# Shaping a nanobody against a HicB family antitoxin

The target was a HicB family antitoxin from a bacterial type II toxin-antitoxin system, or possibly one domain of it: MNFYTVILRKSQEYWVSLCLENGLVGQGNSPEEAIDRLQEAIASMEEIYQSDSDVYSGSISIQELHEFLTIEDQEEKTDVYELRKVYA

The starting binder was a 125-residue nanobody: EVQLVESGGGVVQPGGSLRLSCAASGFTFSVFAMYWYRQAAGIERELIASISFSGSTYYVDSVKGRFTISRDNSENTMYLQMNSLRAEDTGLYYCAKGLDPRKYKVNNVPLADYWGQGTLVTVSS

In silico complex, binder last:
């Protein structure tokens, strides 16, 4: 596997990125910044996973994804989300 | 800019109760796990409680049954209700923002990227 599957959405005044393979979230003022913060989080988690195999890091479930996409009030939100490949 | 502001600390007698608050701003509070840490004088901060984005909780053994973490996503606020306080609970209490919305049960390695300034809790007779 050479990439992560990332869902981007706008949340109020921020962009939020979610990595489907490990559940980590990045945030930024642009899609690019949200992805940058996510990549930093992934790098930090890799060290922990290598040192402790009991740490939970599984992919998100469909139900968790639904919660992520709907957790906030959506009255002023668009129904558009971005799916991106993010190469490691 | 991410801000986490703790409040509610104070002086209390053993057996007493306090409720701490963590007001959050500058990020989408609802999609991150949140943590409470404490620091006694001269030692490193320790994780004491965590809550996932969906409300699942974890407590270290020393506070389990006495402390309750909760969150109110509509108010961007996390709480720590502390009951049956003991002298060893004295310390500076910090809230922290997590990176994985589901990770409320982890080893002692924190995955937090922002921290508050802390609120002091003193338990003395």
């Amino acid at each position: 596997m050479n990439f992560y599957t990332v869902i981007l959405r706008k949340s109020q005044e921020y962009w939020v990125s979610l990595c489907l393979e490990n559940g980590l979230v990045g945030q930024g003022n642009s899609p690019e910044e949200a992805i940058d913060r996510l990549q930093e989080a992934i790098a930090s988690m890799e060290e922990i996973y290598q040192s402790d195999s009991d740490v939970y890091s599984g992919s998100i479930s469909i139900q968790e994804l639904h919660e992520f996409l709907t957790i906030e009030d959506q009255e002023e939100k668009t129904d558009v989300y971005e799916l991106r490949k993010v190469y490691a | 800019e991410v801000q986490l502001v703790e409040s509610g600390g104070g002086v209390v007698q053993p057996g007493g109760s306090l409720r701490l608050s963590c007001a959050a701003s500058g990020f989408t509070f609802s999609v991150f796990a949140m943590y409470w840490y404490r620091q006694a004088a001269g030692i490193e901060r320790e994780l004491i409680a965590s809550i996932s984005f969906s409300g699942s909780t974890y407590y270290v053994d020393s506070v389990k049954g006495r402390f309750t973490i909760s969150r109110d996503n509509s108010e961007n606020t996390m709480y720590l209700q502390m009951n049956s306080l003991r002298a060893e609970d004295t310390g500076l209490y910090y809230c922290a923002k997590g990176l994985d919305p589901r990770k409320y049960k982890v080893n002692n390695v924190p995955l937090a990227d922002y921290w508050g300034q802390g609120t002091l809790v003193t338990v003395s007779s």

The site combined a strand running from the target's Gly23 to Gln27, neighbouring strands, helices bearing Met45 and Phe68, and a loop from Asp52 to Ile60. Numbering is sequential along each chain and follows no antibody scheme.

All structures and binding outcomes here were computed, and none was measured. Each round made one or two substitutions in the parent, the best design up to that point, and only a predicted improvement was carried forward.

## CDR3 and CDR1

Round 1, R102P+K103P: probably a worse binder, according to the prediction. Neither the parent nor the variant could be placed reliably on the target. Consecutive prolines would stiffen CDR3 and remove positive charge, but there were no trustworthy contacts to test that explanation.

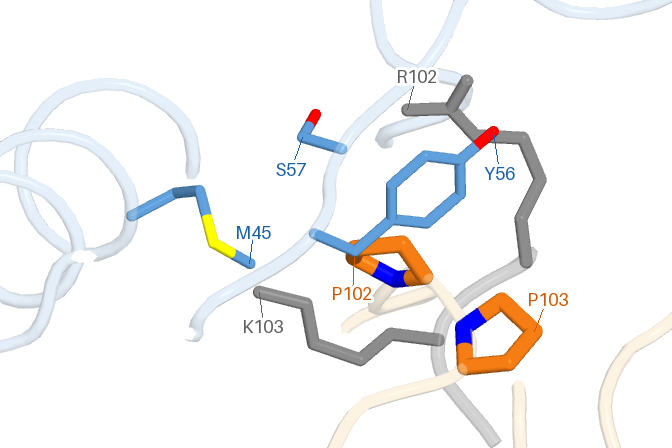
R102P+K103P near the target's Met45, Tyr56 and Ser57, with the parent laid onto the variant's pose, old side chains in gray, new ones in orange and target residues in blue. In every panel, a dashed line is a polar contact in that particular model; the text counts only contacts that most of the models share.

In round 2, variant F32L+R102L behaved in the model as a compromised binder. Leucine replaced an aromatic ring in CDR1 and a charged side chain in CDR3. The pose remained uncertain, so the cause was unclear.

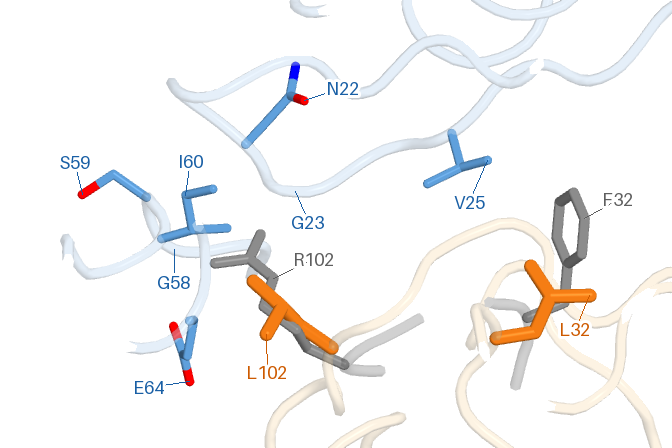
F32L+R102L with target residues including Gly23, Val25, Ile60 and Glu64.

Next to the parent, the L99V+D100E variant of round 3 was predicted to bind about equally well. Both CDR3 substitutions changed side-chain length while keeping the chemistry, and the binder still had no dependable placement.

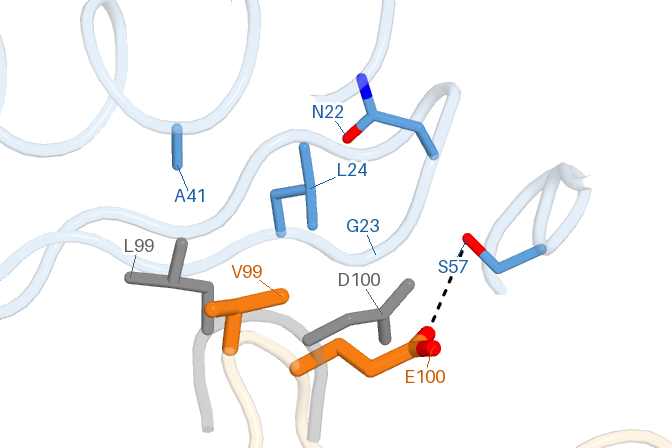
L99V+D100E with the target's Asn22, Gly23, Leu24, Ala41 and Ser57.

Round 4, T28Y+L111A: probably a neutral change in the model. Adding a ring to CDR1 while trimming a CDR3 leucine left the binding geometry unresolved, and neither substitution was kept.

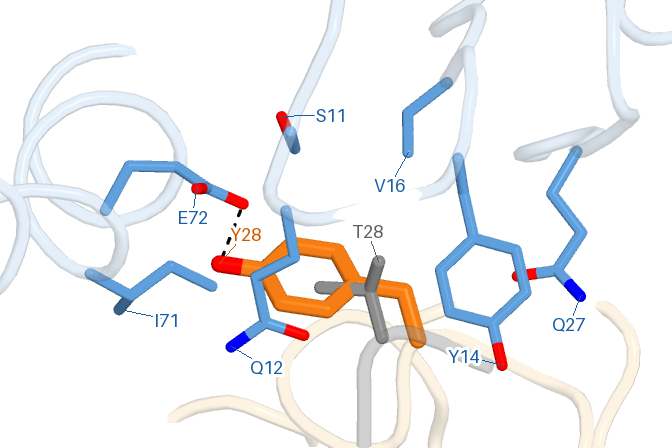
T28Y with target residues including Ser11, Tyr14, Val16 and Gln27.

In round 5, variant L99I was modelled as a weaker binder. Isoleucine branches closer to the backbone than leucine does, but without a reliable pose the loss could not be traced to any contact.

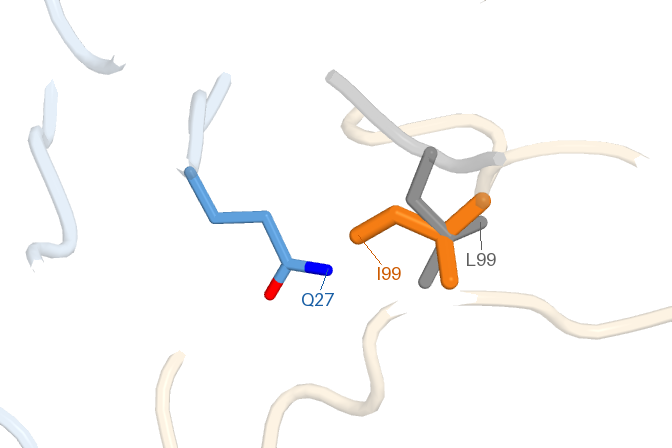
L99I and the target's Gln27, with the parent laid onto the variant's pose.

Compared with the parent, the P101I variant of round 6 was predicted to bind far better, and it became the new parent. With proline the pose had been uncertain. Now the binder's Ile101 nestled against the target's Leu18, Gly23, Ile60 and Glu64, and formed a backbone-to-backbone hydrogen bond with Gly23. Proline lacks a backbone NH and restricts a loop's shape, so isoleucine plausibly both freed the main chain to pair with the target strand and filled a largely hydrophobic patch beside it.

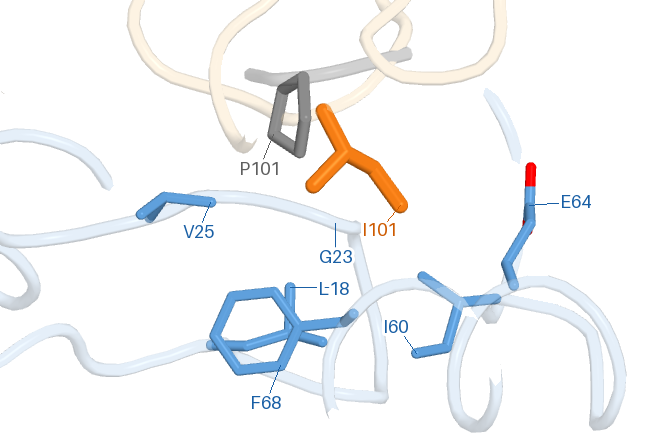
P101I with the target's Leu18, Gly23, Val25, Ile60, Glu64 and Phe68.

## The target's strands and acidic flanks

Round 7, G26M+I101E: probably a far worse binder, by prediction. The backbone of the binder's Gly26 had hydrogen-bonded to the target's Tyr14 and Gln27, whereas methionine only grazed Tyr14. Glutamate at binder position 101 kept no stable contact. A negative charge likely suited neither the hydrophobic patch nor the target's Glu64, although either substitution could have contributed.

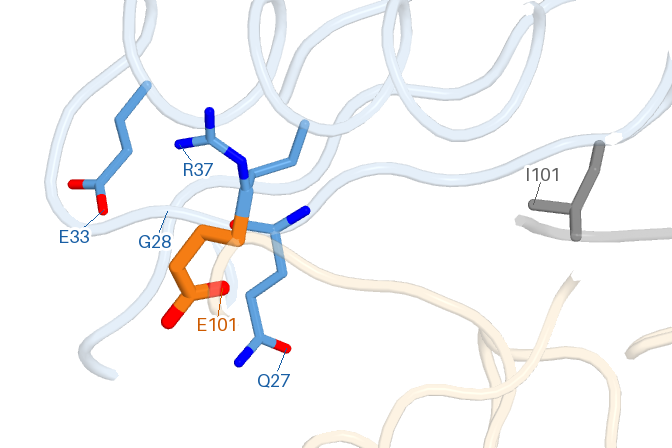
I101E with the target's Gln27, Gly28, Glu33 and Arg37, the parent overlaid on the variant's pose.

In round 8, variant N107R behaved in the model much like the parent and was not kept. The binder's Asn107 had touched and hydrogen-bonded to the target's Asp52, while arginine found no lasting partner. Elsewhere, the binder's Arg102 and Tyr104 gained hydrogen bonds to the backbone of target Asn22, and its Ile101 lost target Ile60. These shifts may have cancelled out.

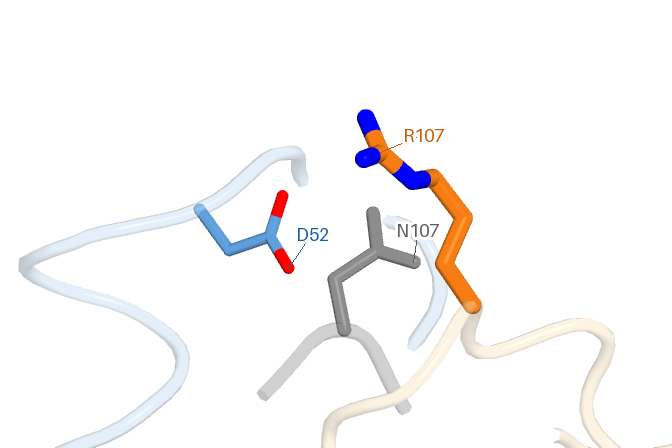
N107R and the target's Asp52.

Next to the parent, the F53H+N107P variant of round 9 was predicted to bind far worse. In CDR2, Phe53 had lain across the target helix at Glu64, Glu67, Phe68 and Ile71. The smaller, more polar histidine reached only Glu67 and Ile71. Proline gave up the bond to target Asp52, and the binder's Ile101 shifted from target Ile60 and Glu64 toward Val25. Since losing the Asp52 bond had been tolerated in round 8, poorer helix packing was a likely cause, though proline may also have distorted CDR3.

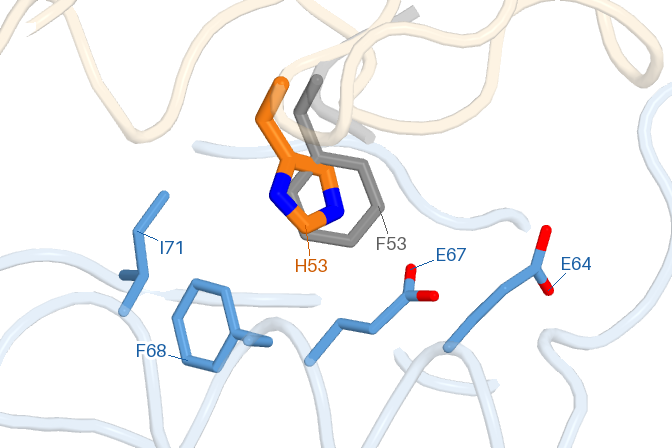
F53H with the target's Glu64, Glu67, Phe68 and Ile71.

Round 10, F27G+D100L: probably a worse binder in the model. Binder position 27 only skimmed the target before and after, while leucine at 100 kept aspartate's contact with target Leu24 and added Gly23. However, the binder's Gly26 and Thr28 lost hydrogen bonds to target Gln27, even as CDR1 gained packing elsewhere. The binder's Phe27 may have helped hold that loop in shape, but its effect was not isolated.

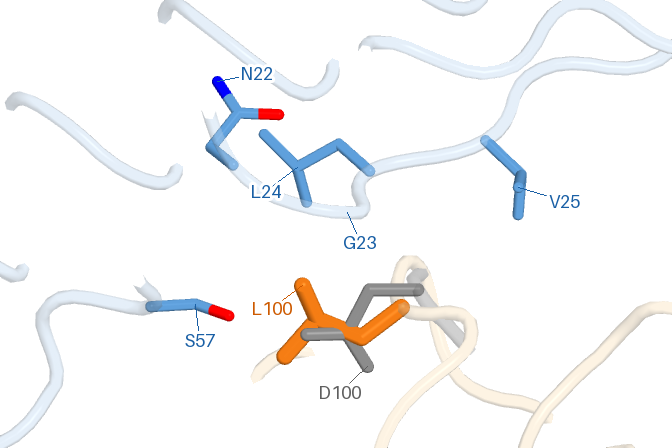
D100L with the target's Asn22, Gly23, Leu24, Val25 and Ser57.

In round 11, variant S54K was computed to be roughly equivalent to the parent, which stayed in place. Serine had scarcely reached the target's Glu67, and lysine formed a salt bridge with it. Meanwhile, the binder's Phe53 and Ile101 both lost target Glu64, and Ile101 also lost target Ile60. The new charge pair seemed to come at the cost of packing.

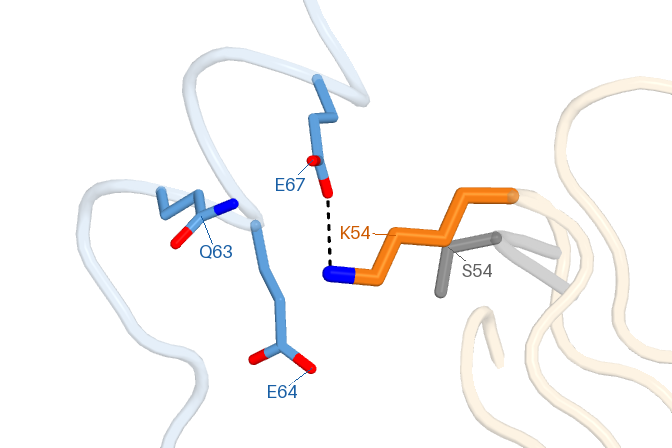
S54K with the target's Gln63, Glu64 and Glu67.

Beside the parent, the N107H+V109P variant of round 12 was expected to bind about equally well, and it was set aside. Histidine traded asparagine's hydrogen bond to target Asp52 for contact with Asp54. Proline only brushed the target's Ile48, where valine had packed. This stretch of CDR3 appeared fairly tolerant.

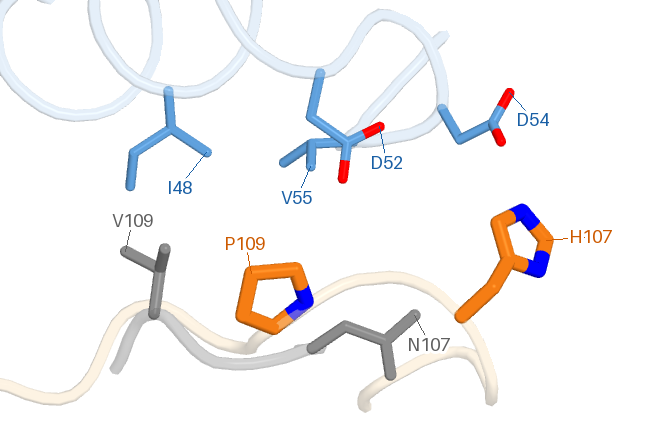
N107H+V109P with the target's Ile48, Asp52, Asp54 and Val55, the parent overlaid on the variant's pose.

## The aromatic residues of CDR1 and CDR2

Round 13, F27N+S54Y: probably a worse binder, as modelled. Asparagine, like phenylalanine, stayed at the fringe of the interface. Tyrosine reached further than serine, resting on the target's Glu64 and Glu67 and hydrogen-bonding to Glu64. But the binder's Phe53 and Ile101 lost the same contacts as in round 11. The bulky ring may have displaced its neighbours, or CDR1 may have missed its phenylalanine.

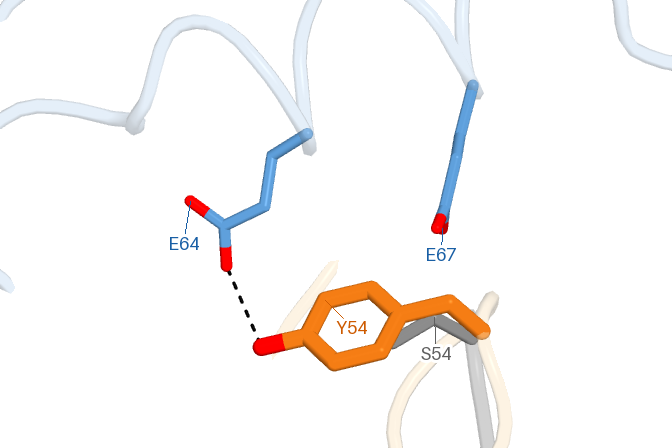
S54Y with the target's Glu64 and Glu67.

In round 14, variant F32M behaved as a compromised binder in the prediction. Both side chains lay against the target's Val25. Despite some new CDR3 packing, the binder's Thr28 lost its hydrogen bond to target Ser11, and its Ile101 no longer packed against target Gly23 and Ile60. This lone substitution suggested that a rigid ring supported the surrounding loops better than flexible methionine.

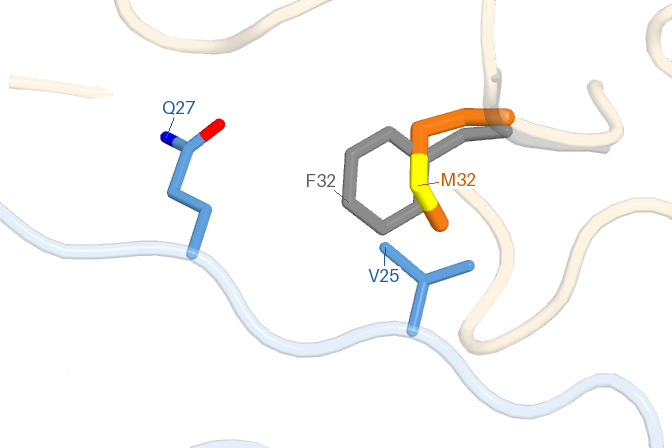
F32M with the target's Val25 and Gln27.

Next to the parent, the F27Y+F53R variant of round 15 was predicted to bind far worse. Tyrosine at binder position 27 remained as peripheral as phenylalanine. Arginine at 53 replaced the ring's broad helix packing with just a hydrogen bond to the backbone of target Glu67, and the binder's Thr28 and Ile101 lost contacts too. Although acidic, this part of the helix seemed to prefer a hydrophobic partner.

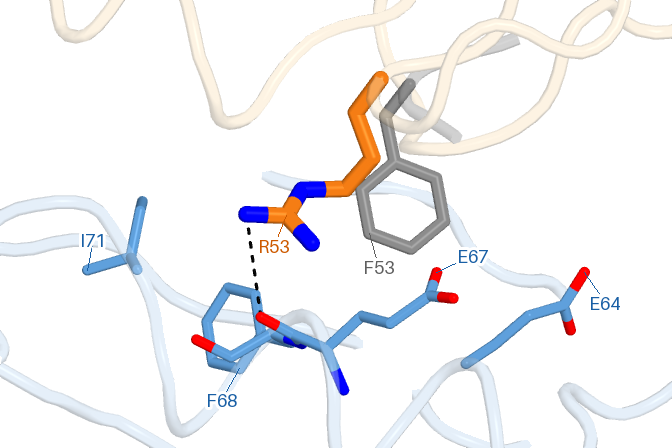
F53R with the target's Glu64, Glu67, Phe68 and Ile71.

## The centre and rim of the interface

Round 16, T28A+I101T: probably a worse binder, by computation. Alanine kept a backbone hydrogen bond to target Gln27 but lost threonine's side-chain bonds to Ser11 and Gln27 and its packing against Val16. At binder position 101, threonine preserved the backbone pairing with target Gly23 and added a side-chain bond there, yet lost all of isoleucine's packing. Hydrogen bonding apparently could not make up for the combined losses.

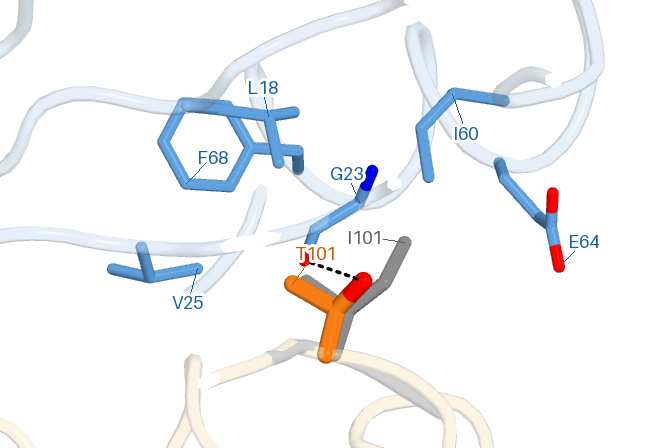
I101T with the target's Leu18, Gly23, Val25, Ile60, Glu64 and Phe68.

In round 17, variant F53H+I101Y was modelled as a severely compromised binder. Tyrosine kept the backbone bond to target Gly23 and spread over Leu18, Val25, Glu64, Phe68 and Ile71, though it no longer reached Ile60. Histidine exchanged phenylalanine's helix packing for a hydrogen bond to target Glu67, and the binder's Asp100 lost target Leu24. Tyrosine may have intruded on the surface CDR2 had occupied, or simply failed to offset the histidine.

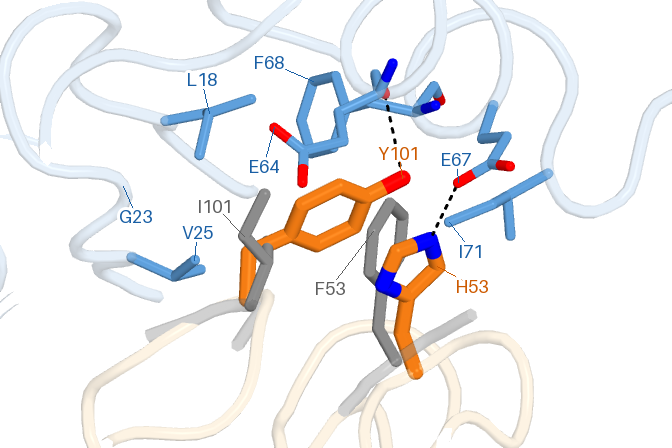
F53H+I101Y with target residues including Leu18, Gly23, Glu67, Phe68 and Ile71.

Compared with the parent, the T28V+V106S variant of round 18 was predicted to bind better, and both substitutions were carried forward. Valine gave up threonine's side-chain hydrogen bonds but packed against the target's Ser11 and Tyr14 as well as Val16, keeping its backbone bond to Gln27. Binder position 106 had no persistent contact before or after. A better hydrophobic match at binder position 28 was therefore the likelier explanation, though an indirect effect of serine remained possible.

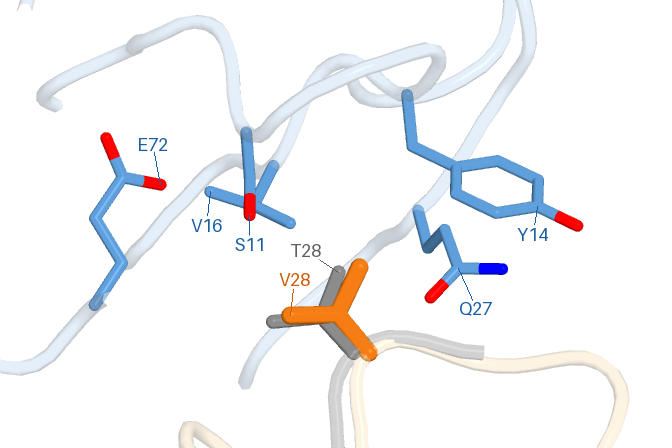
T28V with the target's Ser11, Tyr14, Val16, Gln27 and Glu72.

Round 19, Y104H+P110R: probably a better binder than the new parent, by prediction, and both substitutions were kept. Tyrosine had rested on the target's Ser57, whereas histidine met Val55. Proline had lacked a stable partner, but arginine formed a salt bridge with target Glu47 and lay against Ile48. The binder's Leu99 also moved from target Ala41 to Met45, and its Ser106 gained a hydrogen bond to target Asp52. Arginine's long stem and charged tip plausibly suited this helix, but neither substitution was tested alone.

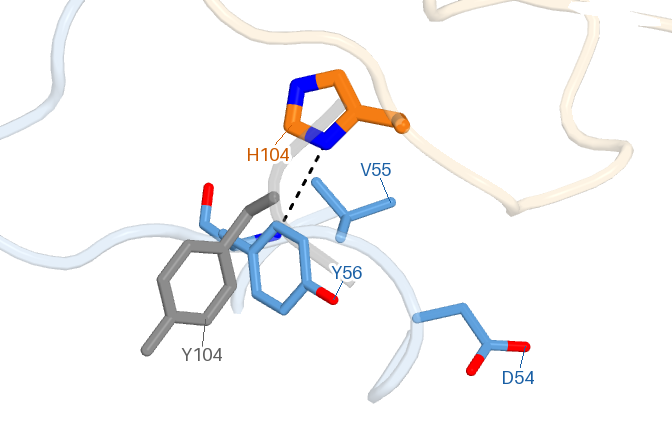
Y104H with the target's Asp54, Val55 and Tyr56, the parent overlaid on the variant's pose.

## The whole interface

The best design carried T28V+P101I+Y104H+V106S+P110R. It had a confidently modelled interface and was predicted to bind far better than the start.

Its sequence was: EVQLVESGGGVVQPGGSLRLSCAASGFVFSVFAMYWYRQAAGIERELIASISFSGSTYYVDSVKGRFTISRDNSENTMYLQMNSLRAEDTGLYYCAKGLDIRKHKSNNVRLADYWGQGTLVTVSS

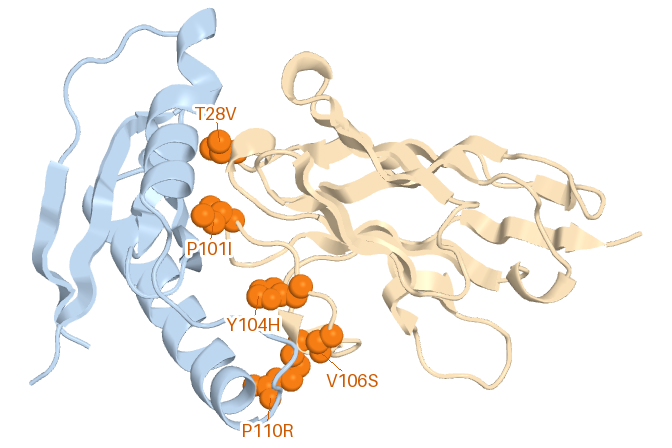
The final complex, with the target in pale blue, the binder in pale orange and side chains that differ from the start as orange spheres.

Above all, the predictions favored isoleucine at binder position 101, offering a hydrophobic side chain and a backbone able to pair with the target's Gly23. The binder's Leu99 extended that pairing to target Val25. They also favored phenylalanine at binder positions 32 and 53, against the target's Val25 and its helix around Phe68 respectively, although position 53 was never changed alone.

Around the rim, paired substitutions pointed to a small hydrophobic residue at binder position 28, and to histidine at 104 together with arginine at 110, the latter facing target Glu47. In the final model, the binder's Arg102 made another salt bridge, with target Glu64. Binder positions 107 and 109 appeared more forgiving.

The predictions disfavored proline at binder position 101, as well as variants carrying glutamate, threonine or tyrosine there, histidine or arginine at 53, or a replacement for Phe27 or Phe32. New polar contacts brought no predicted gain when they came at the expense of the packing around the binder's Phe53 and Ile101.